The binder, a nanobody, covers a patch of loop, strand and helix on a bacterial protein annotated as containing a type I restriction enzyme R protein N-terminal domain. All structures and outcomes here are computed, with nothing measured in the lab.

Target: MSNITFARNLVKGKIAETIFAQMLRETKDFTVLEFGYEKIIPELVQQGHDKKNNDIIETLRTAPDFAVINQKTKKVQLVEVKYMRNLNLKYVLEDAVRMSKSWNPSYLFIATLDGFYFDGIDDIINNGGKISMFPAEYANIELQKRYLQILIDFEGKN

Starting nanobody: QVQLVQSGGGLVQAGGSLRLSCAASVRNSRVERMGWYRQAPGKQRELVADINSLLIPNYADSGKGRFTISRDNAKNTVYLQMNRLKPEDTAVYYCHARVMGYGIEEAWGQGTQVTVSS

Predicted complex (target, then binder):
Amino acid sequence: MSNITFARNLVKGKIAETIFAQMLRETKDFTVLEFGYEKIIPELVQQGHDKKNNDIIETLRTAPDFAVINQKTKKVQLVEVKYMRNLNLKYVLEDAVRMSKSWNPSYLFIATLDGFYFDGIDDIINNGGKISMFPAEYANIELQKRYLQILIDFEGKN
Amino acid sequence: QVQLVQSGGGLVQAGGSLRLSCAASVRNSRVERMGWYRQAPGKQRELVADINSLLIPNYADSGKGRFTISRDNAKNTVYLQMNRLKPEDTAVYYCHARVMGYGIEEAWGQGTQVTVSS
């Protein structure tokens, strides 16, 4: 994989995270809080705490991207955001199983060029990797279309 | 597991219009993307247009604002409206669908001939 290709994949992941957060914030129905684990782990390693704290460092490496607060119900959900060019239930299942080790309950949001998908990781595991469309109740279809268009435009031209 | 049944097509004079239809029959799965490809004799199959489950279309240059794709998610049916047809649009048109699965799961329709006379 070239350095340019690797960088583009990282950007696509960050675009998906941005889309998720901003789409939910636009509804005014959710508070979306980011976790900043990228700075915590290197600091622990630099100070020499990595060997004795390996379990916690590995837990932090697998933490979901966001905590989402529903302002009406006050329910809090931990959400991991992924980008997939094509939805692949094998990889969805693998991600849910990995997350279940330390971050259960949590949720997986997947952005694709075909649409947005969302489910709890236990439901994903119990259904062999199947994942539902992102609910229109959380963000109506017109809003989802507008935000998906950002991802489509970034992937290229027609 | 996924069957695509096409209708439409035929012979039309240049400048005319045709509408193609394709219905997907699926069990316990969701159709993520539907669309149309075409293949003229001696040429490779090429994308004409496709449309995702949020009804966002994607068009190849060949139809240049003359073709419109639409989709009825309740019926799992995709339509291609082809206006201002040209002789170079003459081809076999194939419906295509991608379905949710553990890999690339695709289906193709039987093909329908579109012939545009001068």
């Amino acid at each position: 994989m070239s350095n340019i290709t690797f960088a583009r994949n990282l950007v696509k992941g960050k675009i998906a995270e941005t889309i998720f957060a901003q789409m939910l914030r636009e509804t005014k129905d959710f508070t979306v809080l980011e976790f900043g684990y990228e700075k915590i782990i290197p600091e622990l390693v630099q100070q020499g705490h990595d060997k004795k704290n390996n379990d916690i460092i590995e837990t932090l490496r697998t933490a979901p991207d966001f905590a989402v607060i529903n302002q009406k119900t006050k329910k809090v959900q931990l959400v991991e955001v992924k980008y997939m060019r094509n939805l692949n239930l094998k990889y969805v299942l693998e991600d849910a199983v990995r997350m279940s080790k330390s971050w259960n309950p949590s949720y997986l949001f997947i952005a694709t060029l075909d649409g947005f998908y969302f489910d709890g990781i236990d439901d994903i595991i119990n259904n062999g990797g199947k994942i539902s469309m992102f609910p229109a109740e959380y963000a109506n279809i017109e809003l989802q279309k507008r935000y998906l268009q950002i991802l489509i435009d970034f992937e290229g031209k027609n | 597991q996924v069957q695509l049944v096409q209708s439409g097509g035929g012979l039309v004079q240049a400048g005319g219009s045709l509408r193609l239809s394709c219905a997907a029959s699926v069990r316990n799965s969701r159709v993520e993307r539907m669309g149309w490809y075409r293949q003229a004799p001696g040429k490779q199959r090429e994308l004409v247009a496709d449309i995702n489950s949020l009804l966002i279309p994607n068009y190849a240059d060949s139809g240049k604002g003359r073709f419109t794709i639409s989709r009825d998610n309740a019926k799992n049916t995709v339509y291609l409206q082809m206006n201002r047809l040209k002789p170079e649009d003459t081809a076999v048109y194939y419906c295509h669908a991608r379905v949710m699965g553990y890999g690339i799961e695709e289906a193709w329709g039987q093909g329908t001939q579109v012939t545009v006379s001068s």

Numbering runs sequentially along each chain, not by an antibody scheme. Every change is made to the binder and judged against the incumbent, the best design so far.

Trial 1 changes asparagine 58 to serine and glycine 101 to tyrosine. Here's the deal: predicted binding is far worse. Asn58 only grazes the target, whereas Gly101 in CDR3 makes a backbone hydrogen bond with target Leu89. A bulky ring may disturb that close approach, but the variant has no reliable pose to check.

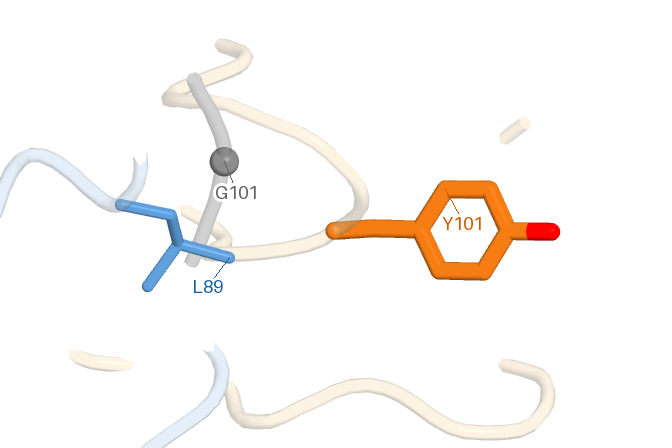
Glycine 101 to tyrosine near target Leu89, with the old side chain gray, the new one orange and target residues blue. Each close-up shows one of several predicted models, with close polar atoms joined by dashes; some don't hold up in repeat predictions, and the text doesn't count them.

In trial 2, with arginine 98 to leucine and tyrosine 102 to serine, the binder is expected to trail the incumbent badly. Leucine cannot replace Arg98's salt bridge to target Asp114, and serine lacks the ring that lies against target Leu89 and Lys90. Either loss could explain why no convincing complex forms.

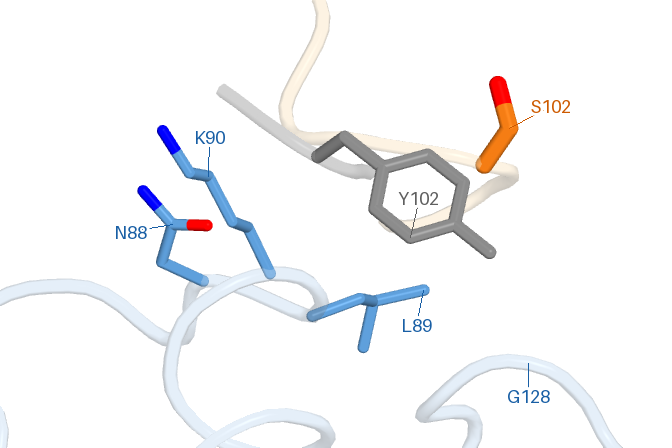
Tyrosine 102 to serine, with target Leu89, Lys90 and Gly128.

Trial 3 evaluates glutamate 32 to leucine with serine 53 to glycine, which helps predicted binding. In CDR1, Leu32 gives up a hydrogen bond to target Tyr117 but still rests against it and Asp114. In CDR2, Gly53 bonds to that aspartate's backbone through its own. Removing a negative charge beside Asp114 plausibly helps, though neither change is isolated.

Elsewhere, binder Ile104 takes over from Gly101 and Tyr102 against target Leu89, Arg98 gains a hydrogen bond to target Asn86, and Arg30 loses one to target Ile131. This becomes the incumbent.

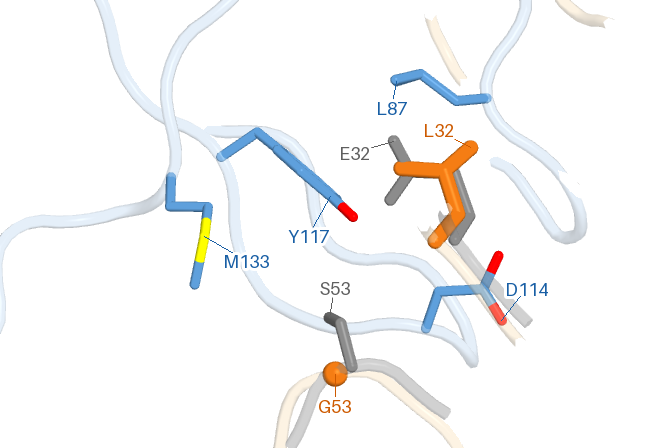
Glutamate 32 to leucine and serine 53 to glycine, with target Asp114 and Tyr117.

Trial 4 tries leucine 54 to valine and leucine 55 to isoleucine, and the modelled binding is much weaker. Leu55 merely brushes target Lys145, but Leu54 nestles among target Gly115, Ile141, Gln144 and Leu148. Valine may be too short to fill that space, although the placement is too uncertain to tell.

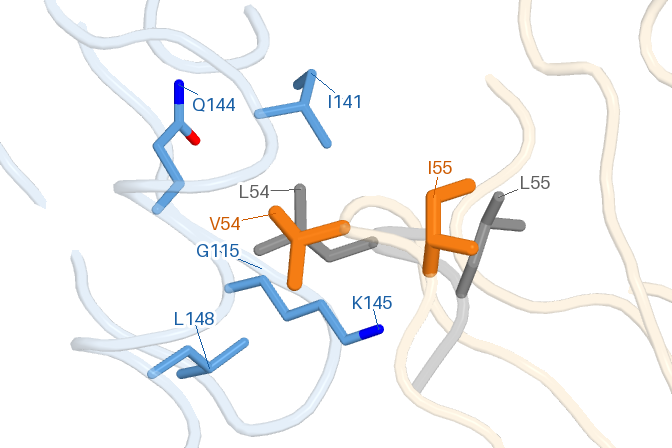
Leucine 54 to valine and leucine 55 to isoleucine, near target Ile141, Lys145 and Leu148.

With asparagine 52 to valine and arginine 98 to lysine, trial 5 is predicted to fall far short of the incumbent. Valine cannot make Asn52's hydrogen bond to the backbone of target Leu113. Lysine keeps the charge that pairs with target Asp114, but has less reach and fewer hydrogen bond donors. No dependable pose emerges to separate these effects.

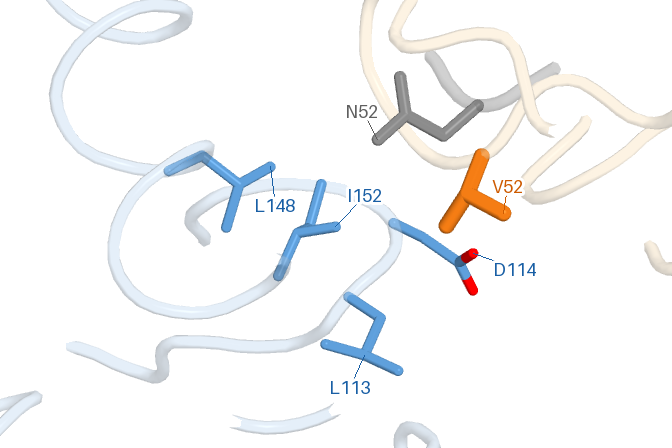
Asparagine 52 to valine, with target Leu113 and Asp114.

Trial 6 tests asparagine 52 to tyrosine with methionine 100 to isoleucine, which sharply hurts predicted binding. A large ring replaces the compact amide bonded to target Leu113, and a branched side chain replaces the flexible one lying on target Leu87 and Leu89. Either may fit poorly, and the docking becomes uncertain.

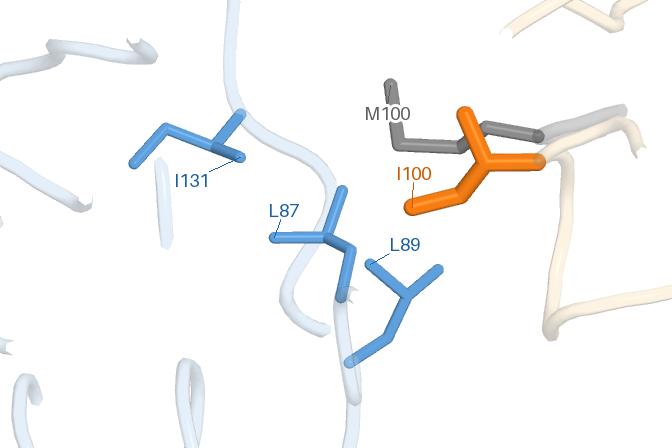
Methionine 100 to isoleucine, with target Leu87, Leu89 and Ile131.

Trial 7 brings asparagine 28 to tyrosine and arginine 30 to valine, and computed binding improves. In CDR1, Tyr28 makes a backbone hydrogen bond to target Lys130, which Asn28 only skims in the incumbent. Val30 keeps the contact with target Met133, suggesting that a small hydrophobic group suffices there. Binder Met100 also reaches target Ile131. Both changes carry forward.

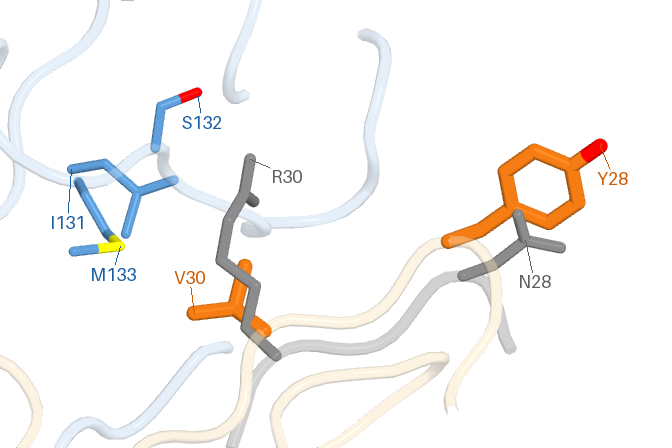
Asparagine 28 to tyrosine and arginine 30 to valine, near target Ile131 and Met133.

Given leucine 54 to asparagine and tyrosine 102 to isoleucine, trial 8 is expected to lag far behind the incumbent. Tyr102 by now hardly meets target Leu89, so suspicion falls on putting a polar amide between target Ile141 and Leu148. Without a trustworthy pose, that remains an inference.

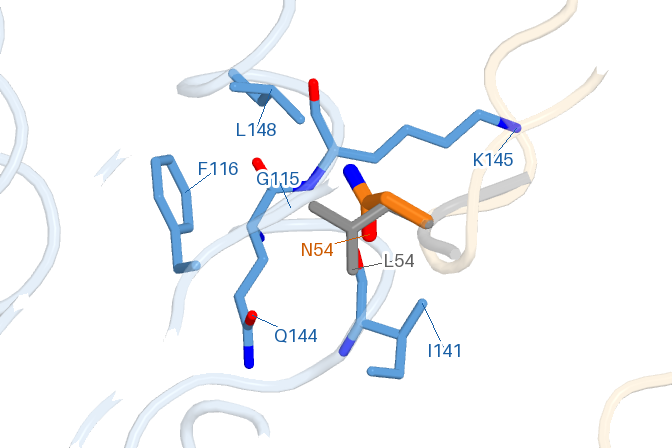
Leucine 54 to asparagine, with target Gly115, Ile141 and Leu148.

Trial 9 evaluates glycine 101 to arginine with isoleucine 104 to lysine, at a heavy cost to predicted binding. Arg101 trades a faint contact with target Lys130 for an equally faint one with Leu89. Lys104 holds no steady contact where isoleucine lay against that leucine, so a charge seems a poor substitute for hydrophobic cover.

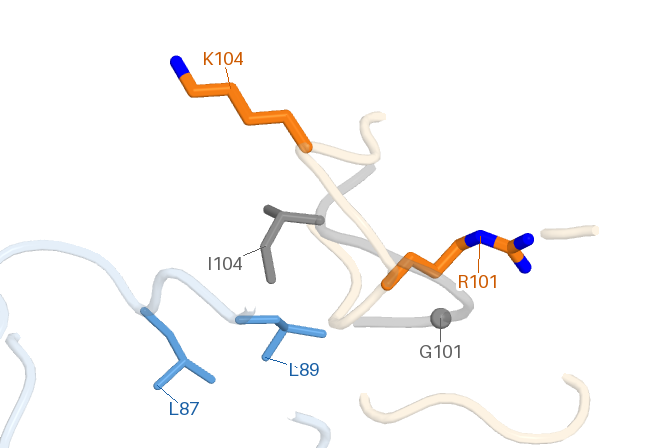
Glycine 101 to arginine and isoleucine 104 to lysine, with target Leu87 and Leu89.

Trial 10 takes arginine 33 to tyrosine and arginine 98 to threonine, and the prediction is far weaker binding. Both arginines form salt bridges with target Asp114, and Arg33 also bonds to the backbone of target Leu113. Neutral replacements leave the aspartate without those partners, which probably explains the lack of a credible pose.

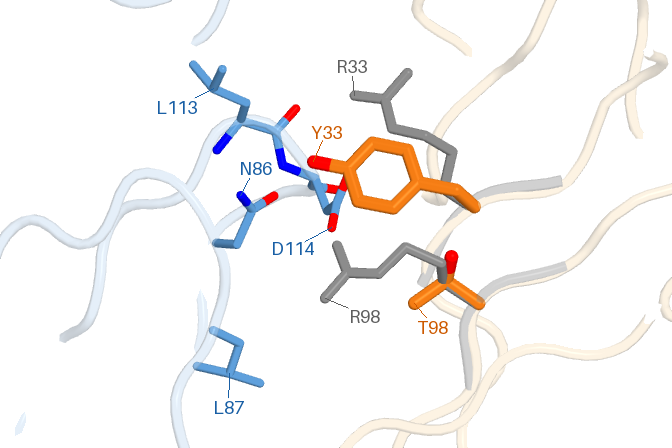
Arginine 33 to tyrosine and arginine 98 to threonine, with target Leu113 and Asp114.

With leucine 55 to aspartate and tyrosine 102 to arginine, trial 11 is predicted to outbind the incumbent. The contacts don't explain why. Asp55 only brushes target Lys145, as leucine did, and Arg102 skims target Leu89 and Lys130. Binder Tyr28 even loses its hydrogen bond, and Met100 its contact with target Ile131. Charged side chains may simply suit the wet rim of the interface. This is the new incumbent.

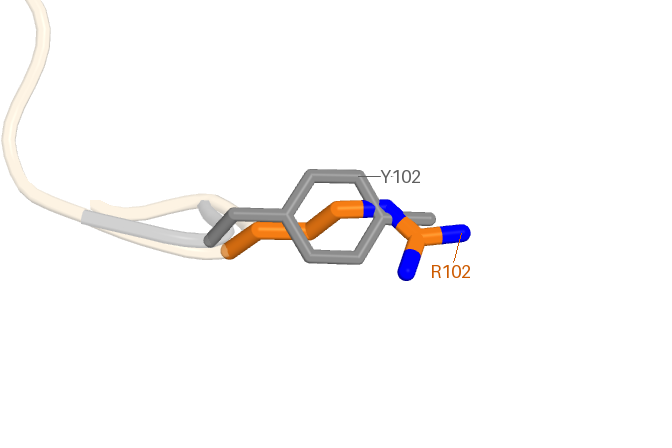
Tyrosine 102 to arginine, with no target residue near enough to draw.

Trial 12 tests leucine 32 to phenylalanine with leucine 54 to tryptophan, which greatly weakens modelled binding. Leu32 sits against target Asp114 and Tyr117, while Leu54 fits between target Gly115 and the helix carrying Ile141 and Leu148. Aromatic rings may overfill these spaces, and the binder finds no well-defined position.

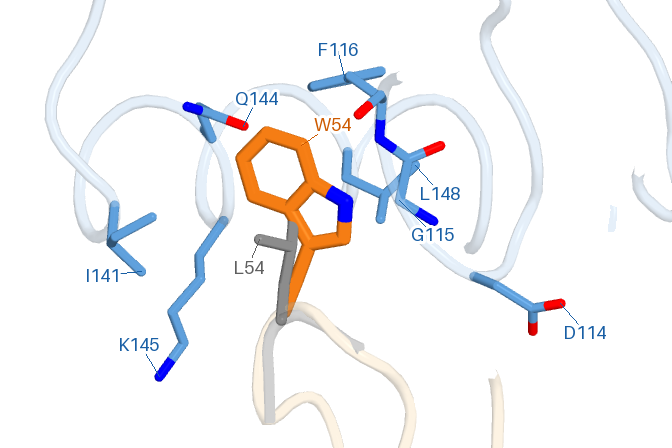
Leucine 54 to tryptophan, with target Gly115, Ile141, Gln144 and Leu148.

Trial 13 pairs asparagine 52 to tyrosine with arginine 102 to tryptophan, and predicted binding drops steeply. Again the pose is unreliable. Since Arg102 has so little contact to lose, the likelier cause is losing Asn52's hydrogen bond to target Leu113 and its snug fit against Asp114.

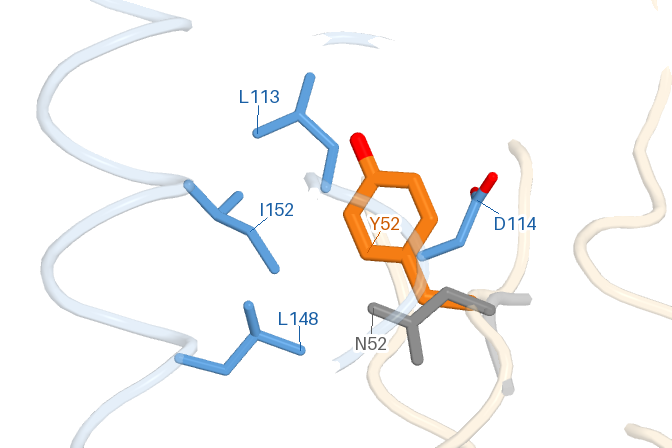
Asparagine 52 to tyrosine, beside target Leu113 and Asp114.

Carrying valine 30 to leucine and arginine 33 to methionine, trial 14 is expected to bind far less well than the incumbent. Leu30 keeps the contact with target Met133. Met33, however, loses both the salt bridge to target Asp114 and the hydrogen bond to Leu113, and binder Leu32 slips off the aspartate. That points to arginine's charged tip as the missing piece.

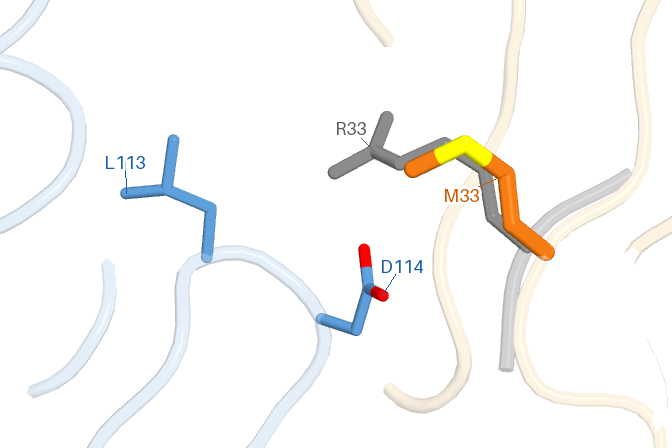
Arginine 33 to methionine, with target Leu113 and Asp114.

Trial 15 evaluates methionine 100 to serine with isoleucine 104 to glycine, which badly hurts computed binding. Met100 covers target Leu87 and Leu89, and Ile104 adds to the cover on Leu89. Such small replacements presumably leave both leucines exposed, and no clear binding mode remains.

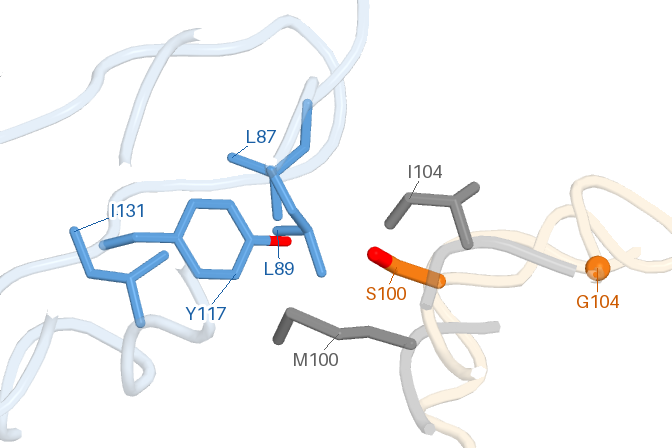
Methionine 100 to serine and isoleucine 104 to glycine, with target Leu87 and Leu89.

Trial 16 makes leucine 32 to lysine and arginine 98 to serine, and predicted binding is worse. Ser98 keeps no steady contact, but Lys32 forms its own salt bridge to target Asp114, exchanging contact with target Tyr117 for Leu87. That substitute charge may be why the drop is milder than in the other trials replacing Arg98.

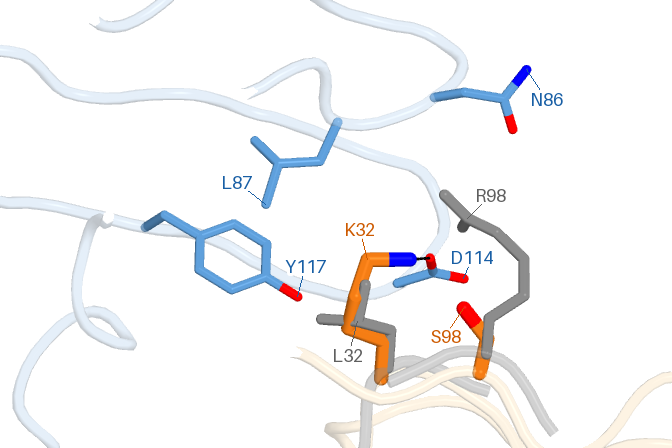
Leucine 32 to lysine and arginine 98 to serine, with target Leu87, Asp114 and Tyr117.

With arginine 33 to glutamine and isoleucine 104 to leucine, trial 17 is predicted to underperform the incumbent by a wide margin. Leucine preserves the hydrophobic character facing target Leu89, whereas glutamine cannot form a salt bridge with target Asp114. The lost charge is the stronger suspect, though there is no firm pose to confirm it.

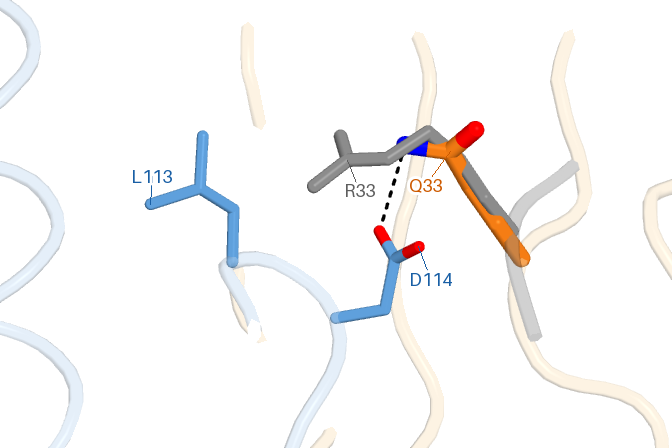
Arginine 33 to glutamine, with target Leu113 and Asp114.

The best design is the one from trial 11, with a confidently modelled interface and far better predicted binding than the start. It carries Tyr28, Val30, Leu32, Gly53, Asp55 and Arg102.

Its sequence: QVQLVQSGGGLVQAGGSLRLSCAASVRYSVVLRMGWYRQAPGKQRELVADINGLDIPNYADSGKGRFTISRDNAKNTVYLQMNRLKPEDTAVYYCHARVMGRGIEEAWGQGTQVTVSS

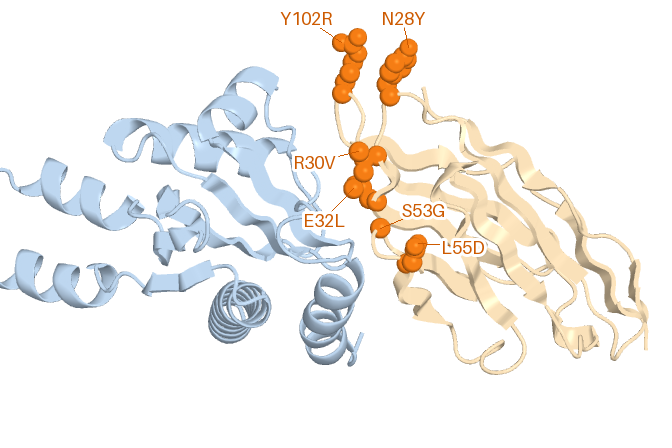
The final complex, with the target pale blue, the binder pale orange and side chains that differ from the start as orange spheres.

So what does this target want? Bearing in mind that every change came paired with another, the predictions favor surrounding target Asp114 with binder Arg33 and Arg98 for charge, Asn52 and Gly53 for hydrogen bonds to the target's backbone, and a neutral Leu32 against neighboring Tyr117.

Around that center, they favor medium-sized hydrophobic side chains: binder Leu54 and Ile56 on the target helix from Ile141 to Ile152, Met100 and Ile104 over target Leu87 and Leu89, and Val30 on target Met133. Binder position 101 is best left as glycine, while rim positions 55 and 102 accept charge.

The things to avoid, on these predictions, are replacing either central arginine or Asn52, making position 54 smaller, larger or polar, and stripping the hydrophobic cover from the target's two loop leucines.